# An antibody Fv against engulfment and cell motility protein 2-like

The target, engulfment and cell motility protein 2-like from Euteleostomi (possibly a single domain): MPPPPPPPDIVKVAVEWPGANAQLLEFDQKRPLVSIIKEVCDGWSLPNPEYYTLRYADGAQLYITEQTRGDIKNGTILQLAVSPVGLG

The starting Fv: VH: QVQLQETGGGLVQPGGSMKISCVTSGFTFSKYKMSWVRQSPGKGLEWVAEIRLKDNSYYTYYAPSVKGRFTVSRDDSQNMVYLQMNNLRAEDTGIYYCAQQRIINVALEYWGQGTTVTVSS VL: DIVLTQTPLTLPVSPGQRATISCRASQSLVEIGINLLNWYQQKPGQPPKLLVHAASRLASGVPARFSGSGSGTDFTLTIHPVEPEDFATYYCQQNLERPWTFGGGTKLEIK

Here is the predicted structure of the unmutated complex.
Amino acid sequence: MPPPPPPPDIVKVAVEWPGANAQLLEFDQKRPLVSIIKEVCDGWSLPNPEYYTLRYADGAQLYITEQTRGDIKNGTILQLAVSPVGLG
Amino acid sequence: QVQLQETGGGLVQPGGSMKISCVTSGFTFSKYKMSWVRQSPGKGLEWVAEIRLKDNSYYTYYAPSVKGRFTVSRDDSQNMVYLQMNNLRAEDTGIYYCAQQRIINVALEYWGQGTTVTVSS
Amino acid sequence: DIVLTQTPLTLPVSPGQRATISCRASQSLVEIGINLLNWYQQKPGQPPKLLVHAASRLASGVPARFSGSGSGTDFTLTIHPVEPEDFATYYCQQNLERPWTFGGGTKLEIK
Repeated sequence: MPPPPPPPDIVKVAVEWPGANAQLLEFDQKRPLVSIIKEVCDGWSLPNPEYYTLRYADGAQLYITEQTRGDIKNGTILQLAVSPVGLG
Repeated sequence: QVQLQETGGGLVQPGGSMKISCVTSGFTFSKYKMSWVRQSPGKGLEWVAEIRLKDNSYYTYYAPSVKGRFTVSRDDSQNMVYLQMNNLRAEDTGIYYCAQQRIINVALEYWGQGTTVTVSS
Repeated sequence: DIVLTQTPLTLPVSPGQRATISCRASQSLVEIGINLLNWYQQKPGQPPKLLVHAASRLASGVPARFSGSGSGTDFTLTIHPVEPEDFATYYCQQNLERPWTFGGGTKLEIK
């Protein structure tokens, strides 16, 4: 039998959406970012997840990419935002 | 409308095995993590197992009371979640519910009607 | 495991009155300023129904007479005014860490 899959690498983050209270998301570091964005969109009943992305809620509001996602830690606050260039 | 329905419960002797199922409709099943929760007069409500999504390799979590004996699985093409229960004990007796996990602020959003498992010596 | 202790076990009230149900956690349930405590209602012969998530957020379709409050280790579900359809058992449940755990329940009974 194949070995069991490794446990997910989950960090707990708060996600903000305009006009809504922040909500907690189990951010799995091993899932594709587009899948996480789609999941967040489904949680707020937002169609067309390709129109959205995640960014930090700090002053710089840097967008999350597959290359930078590893910097996300427990307690990080993210925002769901309309993608300026159609990032997934 | 969201619907969940458990089937497959019944009487089983201690040490026996049983597989219960939950058929779902009214939502895109493959987008949601699912849990099994059981209820008995002696222990009340007890979360039993969780199965995650395809892009989590369908990873599973178990309550300590069932780990090693129970296996949760899902079939996204049939909108089904399953619970294989082995080496059953009297304390496994109860009503077994499947439930859809909420994505944001995790909670058990929608529940099935339950199926009764009775483990009797 | 996180233990949730509900009080009272049985709460007799008359329709029109206020019901207050308490849930105490063995450790703080706060993560990122969010209290990871849910409330469920269960009527006889039915599955539990989600009422409140994140301690104070009403689930879809839940009447405004229900409210959740509290922080850290001490949480309250309030029903005001109590309606005849509200006589049921209420459970709290934590999502801070697996295994998810439930309180023992509070049975709201007609007085």

The site runs from a proline-rich tail (Pro5 to Pro8), across strands bearing Lys12 to Val15 and Gln23 to Asp28, to a loop at Arg31 and a helical stretch from Glu39 to Trp44. The heavy chain (HC) faces the tail, the helix and part of the strands, while the light chain (LC) lies mainly over the strands.

Binder residues always carry HC or LC here, and unlabelled residues belong to the target. Numbering is sequential along each chain and follows no antibody scheme. Every structure and binding outcome below is computed, not measured.

## The rim of the site

What happens when HC N56F and HC Y59T enter CDR-H2 together? Predicted binding is far weaker. In the starting design, HC Asn56 hydrogen-bonds to Asp28 and HC Tyr59 lies along the proline tail. The variant cannot be placed reliably on the target, so its contacts are unknown, and the starting design remains the current lead.

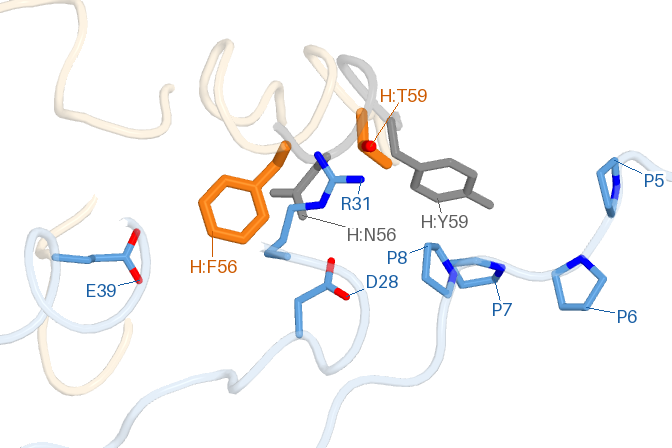
HC N56F and HC Y59T near Pro5 to Pro8, Asp28 and Arg31, with old side chains gray, new ones orange and target residues blue. In every panel, a dashed line is a polar contact in that particular model; a bond that most other predictions lack is treated as absent in the text.

What does HC Y59T do alone? The ranking is about the same, and the mutation is not kept. Threonine gives up the proline contacts at little apparent cost. This suggests that the previous drop comes from HC N56F or from the combination.

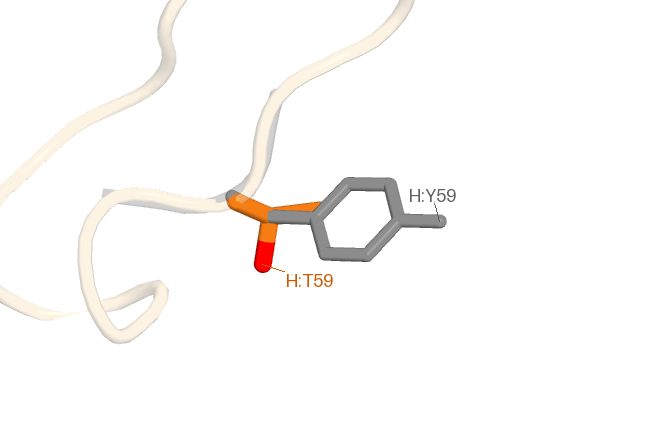
HC Y59T, with the old binder laid onto the new pose and no target residue near enough to draw.

How does LC I34R fare in CDR-L1? It is predicted to weaken binding and is dropped. The isoleucine rests against Gln23 and Leu24, whereas the arginine variant yields no trustworthy pose. A charge may be poorly suited to this partly nonpolar patch.

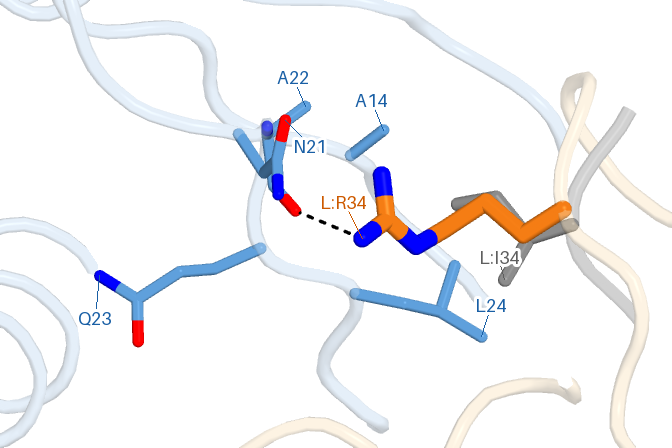
LC I34R beside Ala14 and Asn21 to Leu24.

Does HC K31R in CDR-H1 make a difference? Predicted binding is essentially unchanged, so lysine stays. Arginine loses the packing against Asp42 but preserves the salt bridge, and either positive side chain seems to serve.

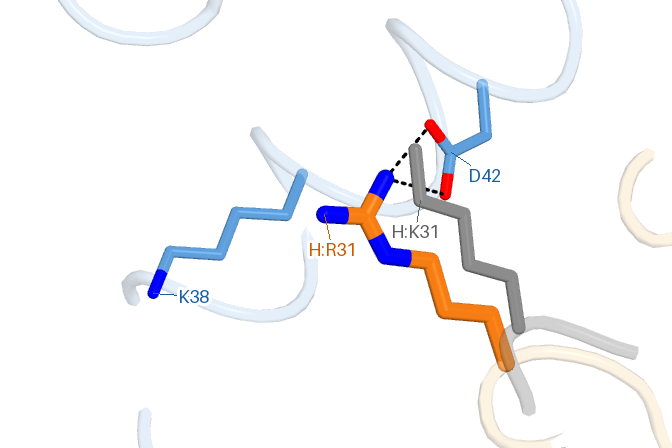
HC K31R with Lys38 and Asp42.

What follows from pairing HC L53N in CDR-H2 with LC R57N in CDR-L2? The pair ranks better and becomes the current lead. HC Leu53 only grazes Arg31 and Glu39, and its replacement has no lasting contact. LC Asn57 hydrogen-bonds to Asn21, where arginine merely packs.

Nearby, HC Asp55 gains a backbone hydrogen bond with Arg31, and HC Asn56 switches its hydrogen bond from Asp28 to Arg31. Better polar pairing may explain the gain, but this step cannot separate the two mutations.

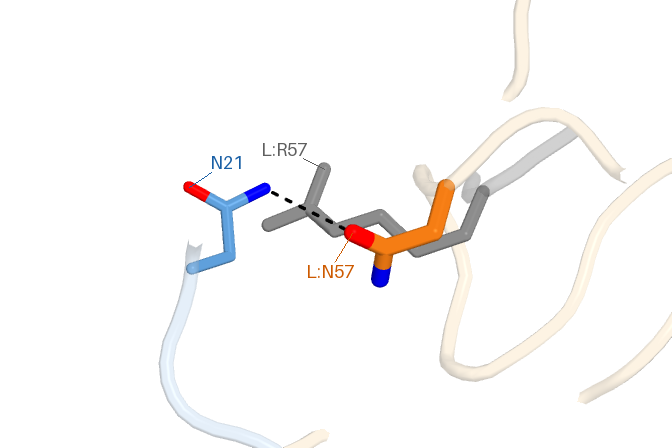
LC R57N next to Asn21.

What if HC K31Y puts an aromatic ring in CDR-H1? Predicted binding is weaker, and lysine is retained. Tyrosine packs against Lys38 and Asp42 and hydrogen-bonds to Lys38, but cannot form the salt bridge to Asp42. Since arginine is tolerated here, positive charge probably matters more than added packing.

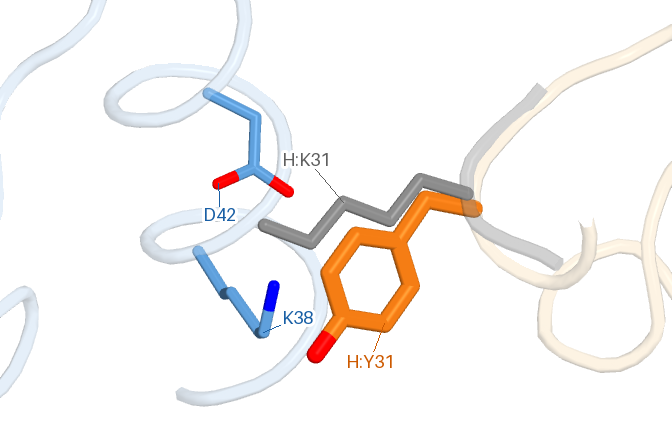
HC K31Y with Lys38 and Asp42.

## The strands and the Arg31 loop

How do HC S57F and LC I34V compare with the current lead? They rank about level with it, and neither is carried forward. HC Ser57 just brushes Pro5, while phenylalanine reaches Asp28, Lys30 and Arg31. The smaller LC Val34 holds Leu24 but lets go of Ala14, Ala22 and Gln23. A gain and a loss may cancel, or both may be minor.

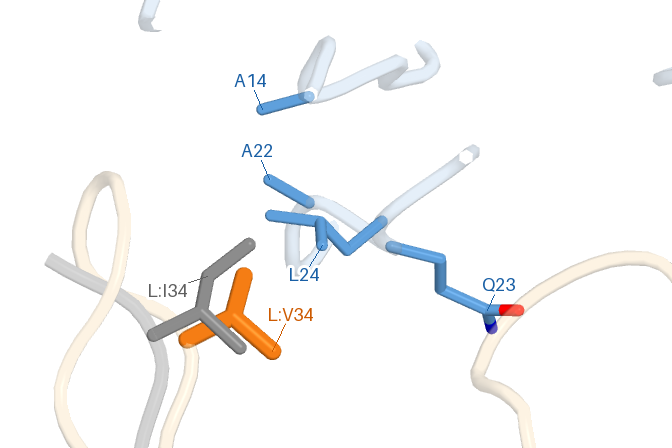
LC I34V with Ala14, Ala22, Gln23 and Leu24.

What comes of HC V106L in CDR-H3 with LC W96 introduced by LC L96W in CDR-L3? This step is predicted to strengthen binding, and both mutations join the current lead. HC Val106 has no stable partner, whereas the longer leucine reaches Leu24 and Glu26. LC Trp96 keeps the existing backbone hydrogen bond to Lys12. The added packing on the strand is a plausible cause, though the tryptophan may also contribute.

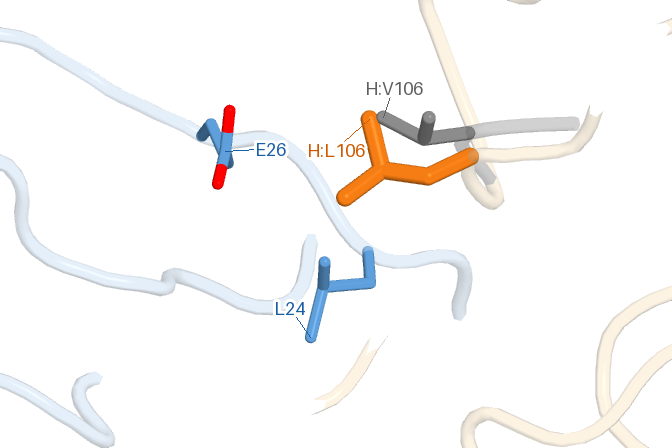
HC V106L with Leu24 and Glu26.

What is the effect of removing a CDR-H2 side chain with HC D55G? The variant ranks worse and is set aside. The backbone hydrogen bond with Arg31 survives, but the aspartate's salt bridge to Lys38 disappears. That loss, perhaps along with glycine's flexibility, could account for the result.

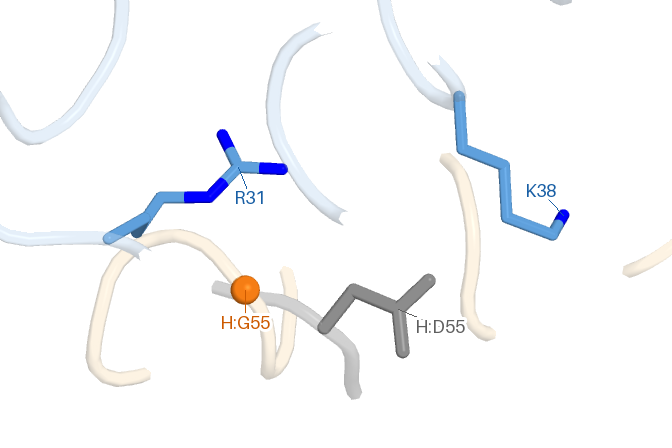
HC D55G near Arg31 and Lys38.

How does CDR-L3 respond to LC W96S and LC R98T? Predicted binding is weaker, so the current lead stands. Serine loses the backbone hydrogen bond to Lys12, and threonine trades the Glu26 salt bridge for a glancing contact with Pro3. The binder also shifts, making new salt bridges to Glu26 and Lys12 while HC Asp55 loses its links to Arg31 and Lys38. The cost may therefore be spread across the interface.

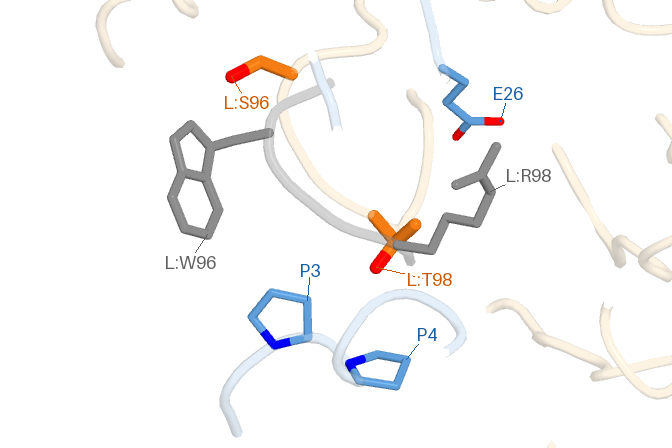
LC R98T and LC W96S with Pro3, Pro4 and Glu26.

What about two tyrosines, HC N56Y and LC I32Y? Together they rank worse and are not adopted. HC Tyr56 retains the hydrogen bonds to Arg31 and Glu39 and spreads onto Ile10, Phe27 and Asp28. LC Tyr32 gains a hydrogen bond to the Lys12 backbone but leaves Ile77. These richer contacts do not explain the drop, although HC Asp55 also loses its Lys38 salt bridge and forms one with Arg31, hinting that the added bulk disturbs CDR-H2.

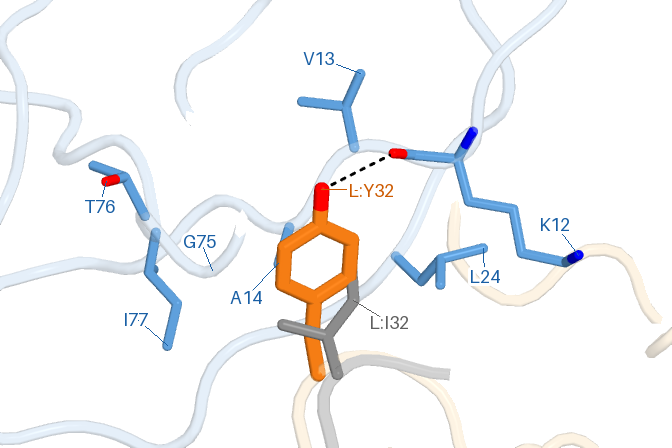
LC I32Y among Lys12 to Ala14, Leu24 and Gly75 to Ile77.

Where do HC D55Q and LC I34D leave the design? They are predicted to weaken binding, and both are discarded. Glutamine, like glycine, keeps the backbone bond with Arg31 but lacks the charge to bridge to Lys38. LC Asp34 loses the isoleucine's packing against Ala14, Gln23 and Leu24, as might be expected of a short, charged side chain that favors water. Either loss could be responsible.

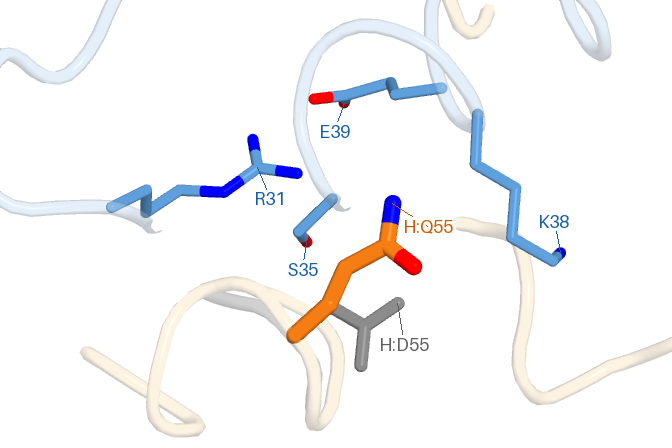
HC D55Q with Arg31, Ser35, Lys38 and Glu39.

## The helix and the surrounding contacts

What results from HC I103R in CDR-H3 plus LC I32S? The combination ranks worse, and both isoleucines stay. HC Arg103 forms a salt bridge to Asp42 but no longer touches Gly43. LC Ser32 hydrogen-bonds to the Gly75 backbone while giving up Val13, Ala14 and Ile77. The new polar bonds apparently do not repay the lost nonpolar packing.

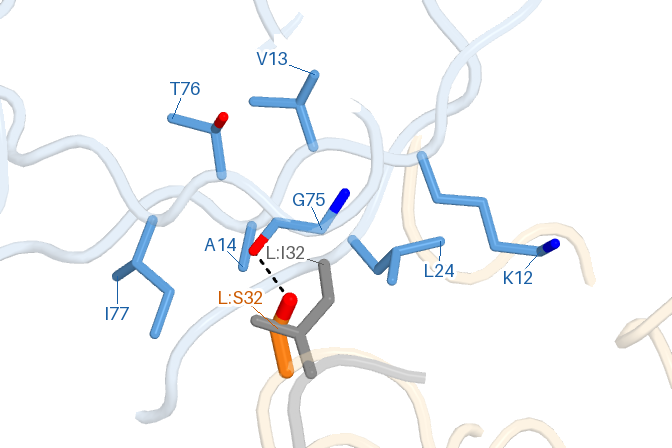
LC I32S with Lys12 to Ala14 and Gly75 to Ile77.

What happens when HC Y59T is combined with LC W96L? Predicted binding is far weaker, and the current lead is unchanged. Threonine again leaves the proline tail, while leucine preserves the backbone bond to Lys12. HC Y59T is neutral in the starting design, so the contacts do not explain so large a fall. The tryptophan may matter more than its contacts suggest, or the tyrosine may count for more in this background.

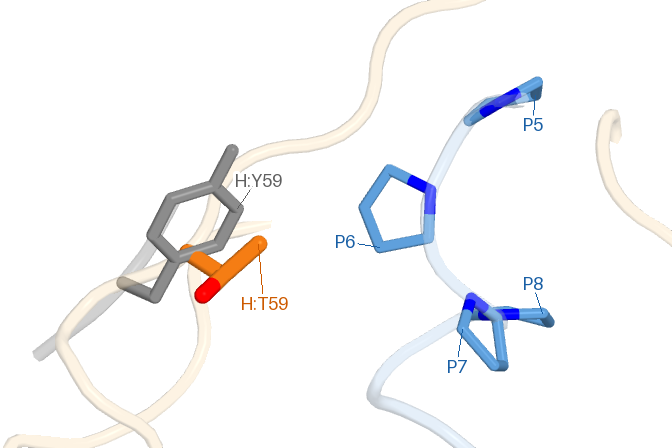
HC Y59T alongside Pro5 to Pro8.

How does the bulkier LC I34W perform? It ranks about the same, and isoleucine remains. Tryptophan covers Ala14, Gln23 and Leu24 as before and adds Ala22. Taken with the valine, arginine and aspartate variants, this suggests that nonpolar character matters more here than size.

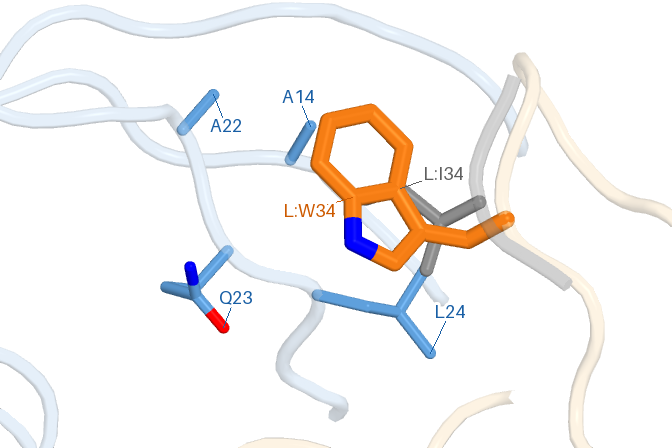
LC I34W with Ala14, Ala22, Gln23 and Leu24.

What does HC I104F do in CDR-H3? Predicted binding is stronger, and this variant becomes the current lead. Isoleucine touches Gln23, Leu25 and Gly43. Phenylalanine keeps these and extends to Val15, Val40 and Trp44. The ring probably fills the hydrophobic groove between strands and helix more completely, and with no other mutation in this step, the gain belongs to it.

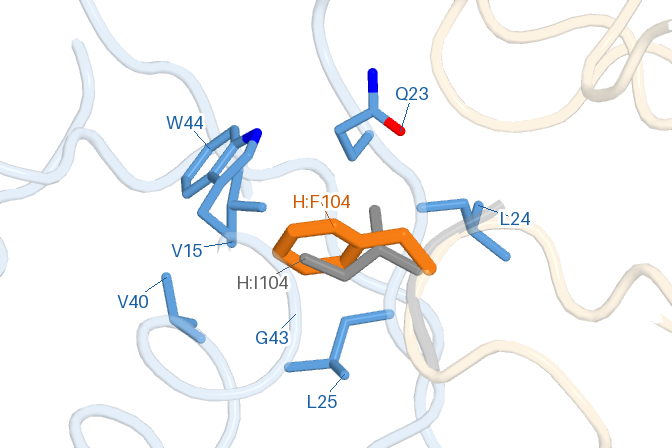
HC I104F among Val15, Gln23, Leu25, Val40, Gly43 and Trp44.

What is the outcome of HC N56F with HC F104L? The pair is predicted to weaken binding and is left behind. HC Phe56 exchanges the hydrogen bond to Arg31 for packing against Ile10 and Glu26 to Asp28. HC Leu104 stays in the groove but falls short of Val15 and Val40. Either change could contribute.

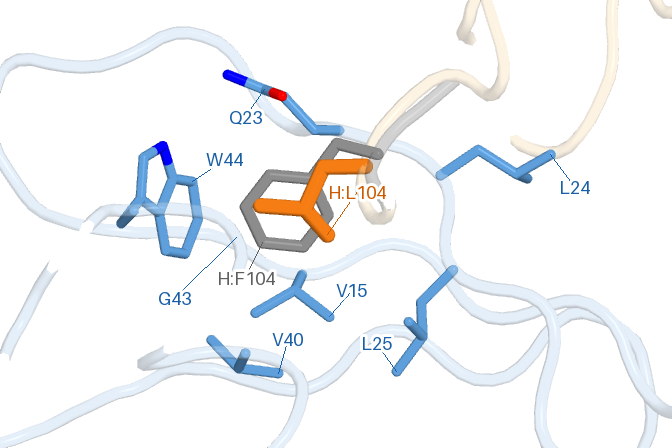
HC F104L, from the variant with HC N56F, near Val15, Leu25, Val40 and Trp44.

And if HC F104L is paired with HC K33W in CDR-H1? Predicted binding holds roughly steady, and the current lead is kept. Leucine again misses Val15 and Val40, while HC Trp33 replaces a salt bridge to Glu39 with packing against Glu26. The tryptophan may offset a loss in the groove, or leucine may cost little and HC N56F may explain most of the previous drop.

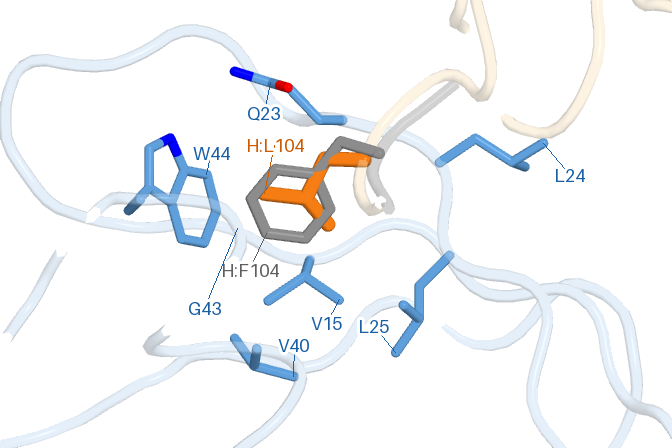
HC F104L, from the variant with HC K33W, near Val15, Leu25, Val40 and Trp44.

## The whole interface

The best design overall carries HC L53N, HC I104F, HC V106L, LC R57N and LC L96W, and it ranks far better than the start.

Its sequence: VH: QVQLQETGGGLVQPGGSMKISCVTSGFTFSKYKMSWVRQSPGKGLEWVAEIRNKDNSYYTYYAPSVKGRFTVSRDDSQNMVYLQMNNLRAEDTGIYYCAQQRIFNLALEYWGQGTTVTVSS VL: DIVLTQTPLTLPVSPGQRATISCRASQSLVEIGINLLNWYQQKPGQPPKLLVHAASNLASGVPARFSGSGSGTDFTLTIHPVEPEDFATYYCQQNWERPWTFGGGTKLEIK

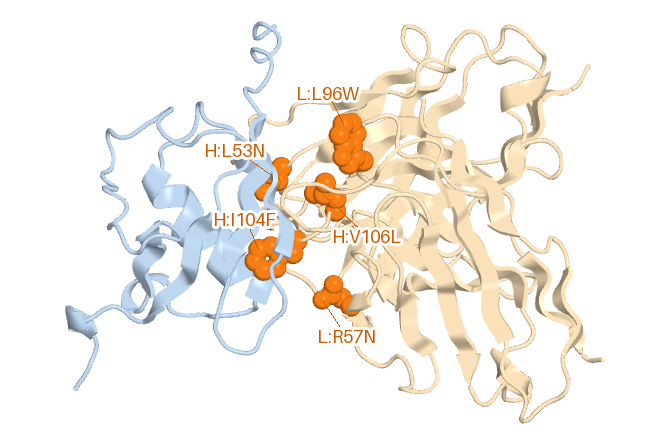
The final complex, with the target pale blue, the binder pale orange and side chains that differ from the start as orange spheres.

In this confidently modelled interface, the predictions favor a nonpolar center. HC Phe104 fills the groove lined by Val15, Leu25, Val40 and Trp44, and it is the only gain traced to a single mutation. HC Ile103 and HC Leu106 pack on either side, while HC Asn105, never varied, hydrogen-bonds to Gln23 and the Leu24 backbone. Over the strands, isoleucine appears to suit LC position 32, and LC position 34 accepts nonpolar side chains of several sizes.

Around that center, the predictions favor matched polar groups: a positive charge at HC position 31 for Asp42, and aspartate at HC position 55 near Arg31 and Lys38. Evidence from paired mutations also supports HC Asn56 for Arg31, LC Asn57 for Asn21 and LC Arg98 for Glu26.

They disfavor a charge at LC position 34 and the joint loss of HC Tyr59 and LC Trp96. Aromatic rings at HC position 56 also look best avoided: though always accompanied by a second mutation, they appear only in variants that rank worse, even when they touch more of the target.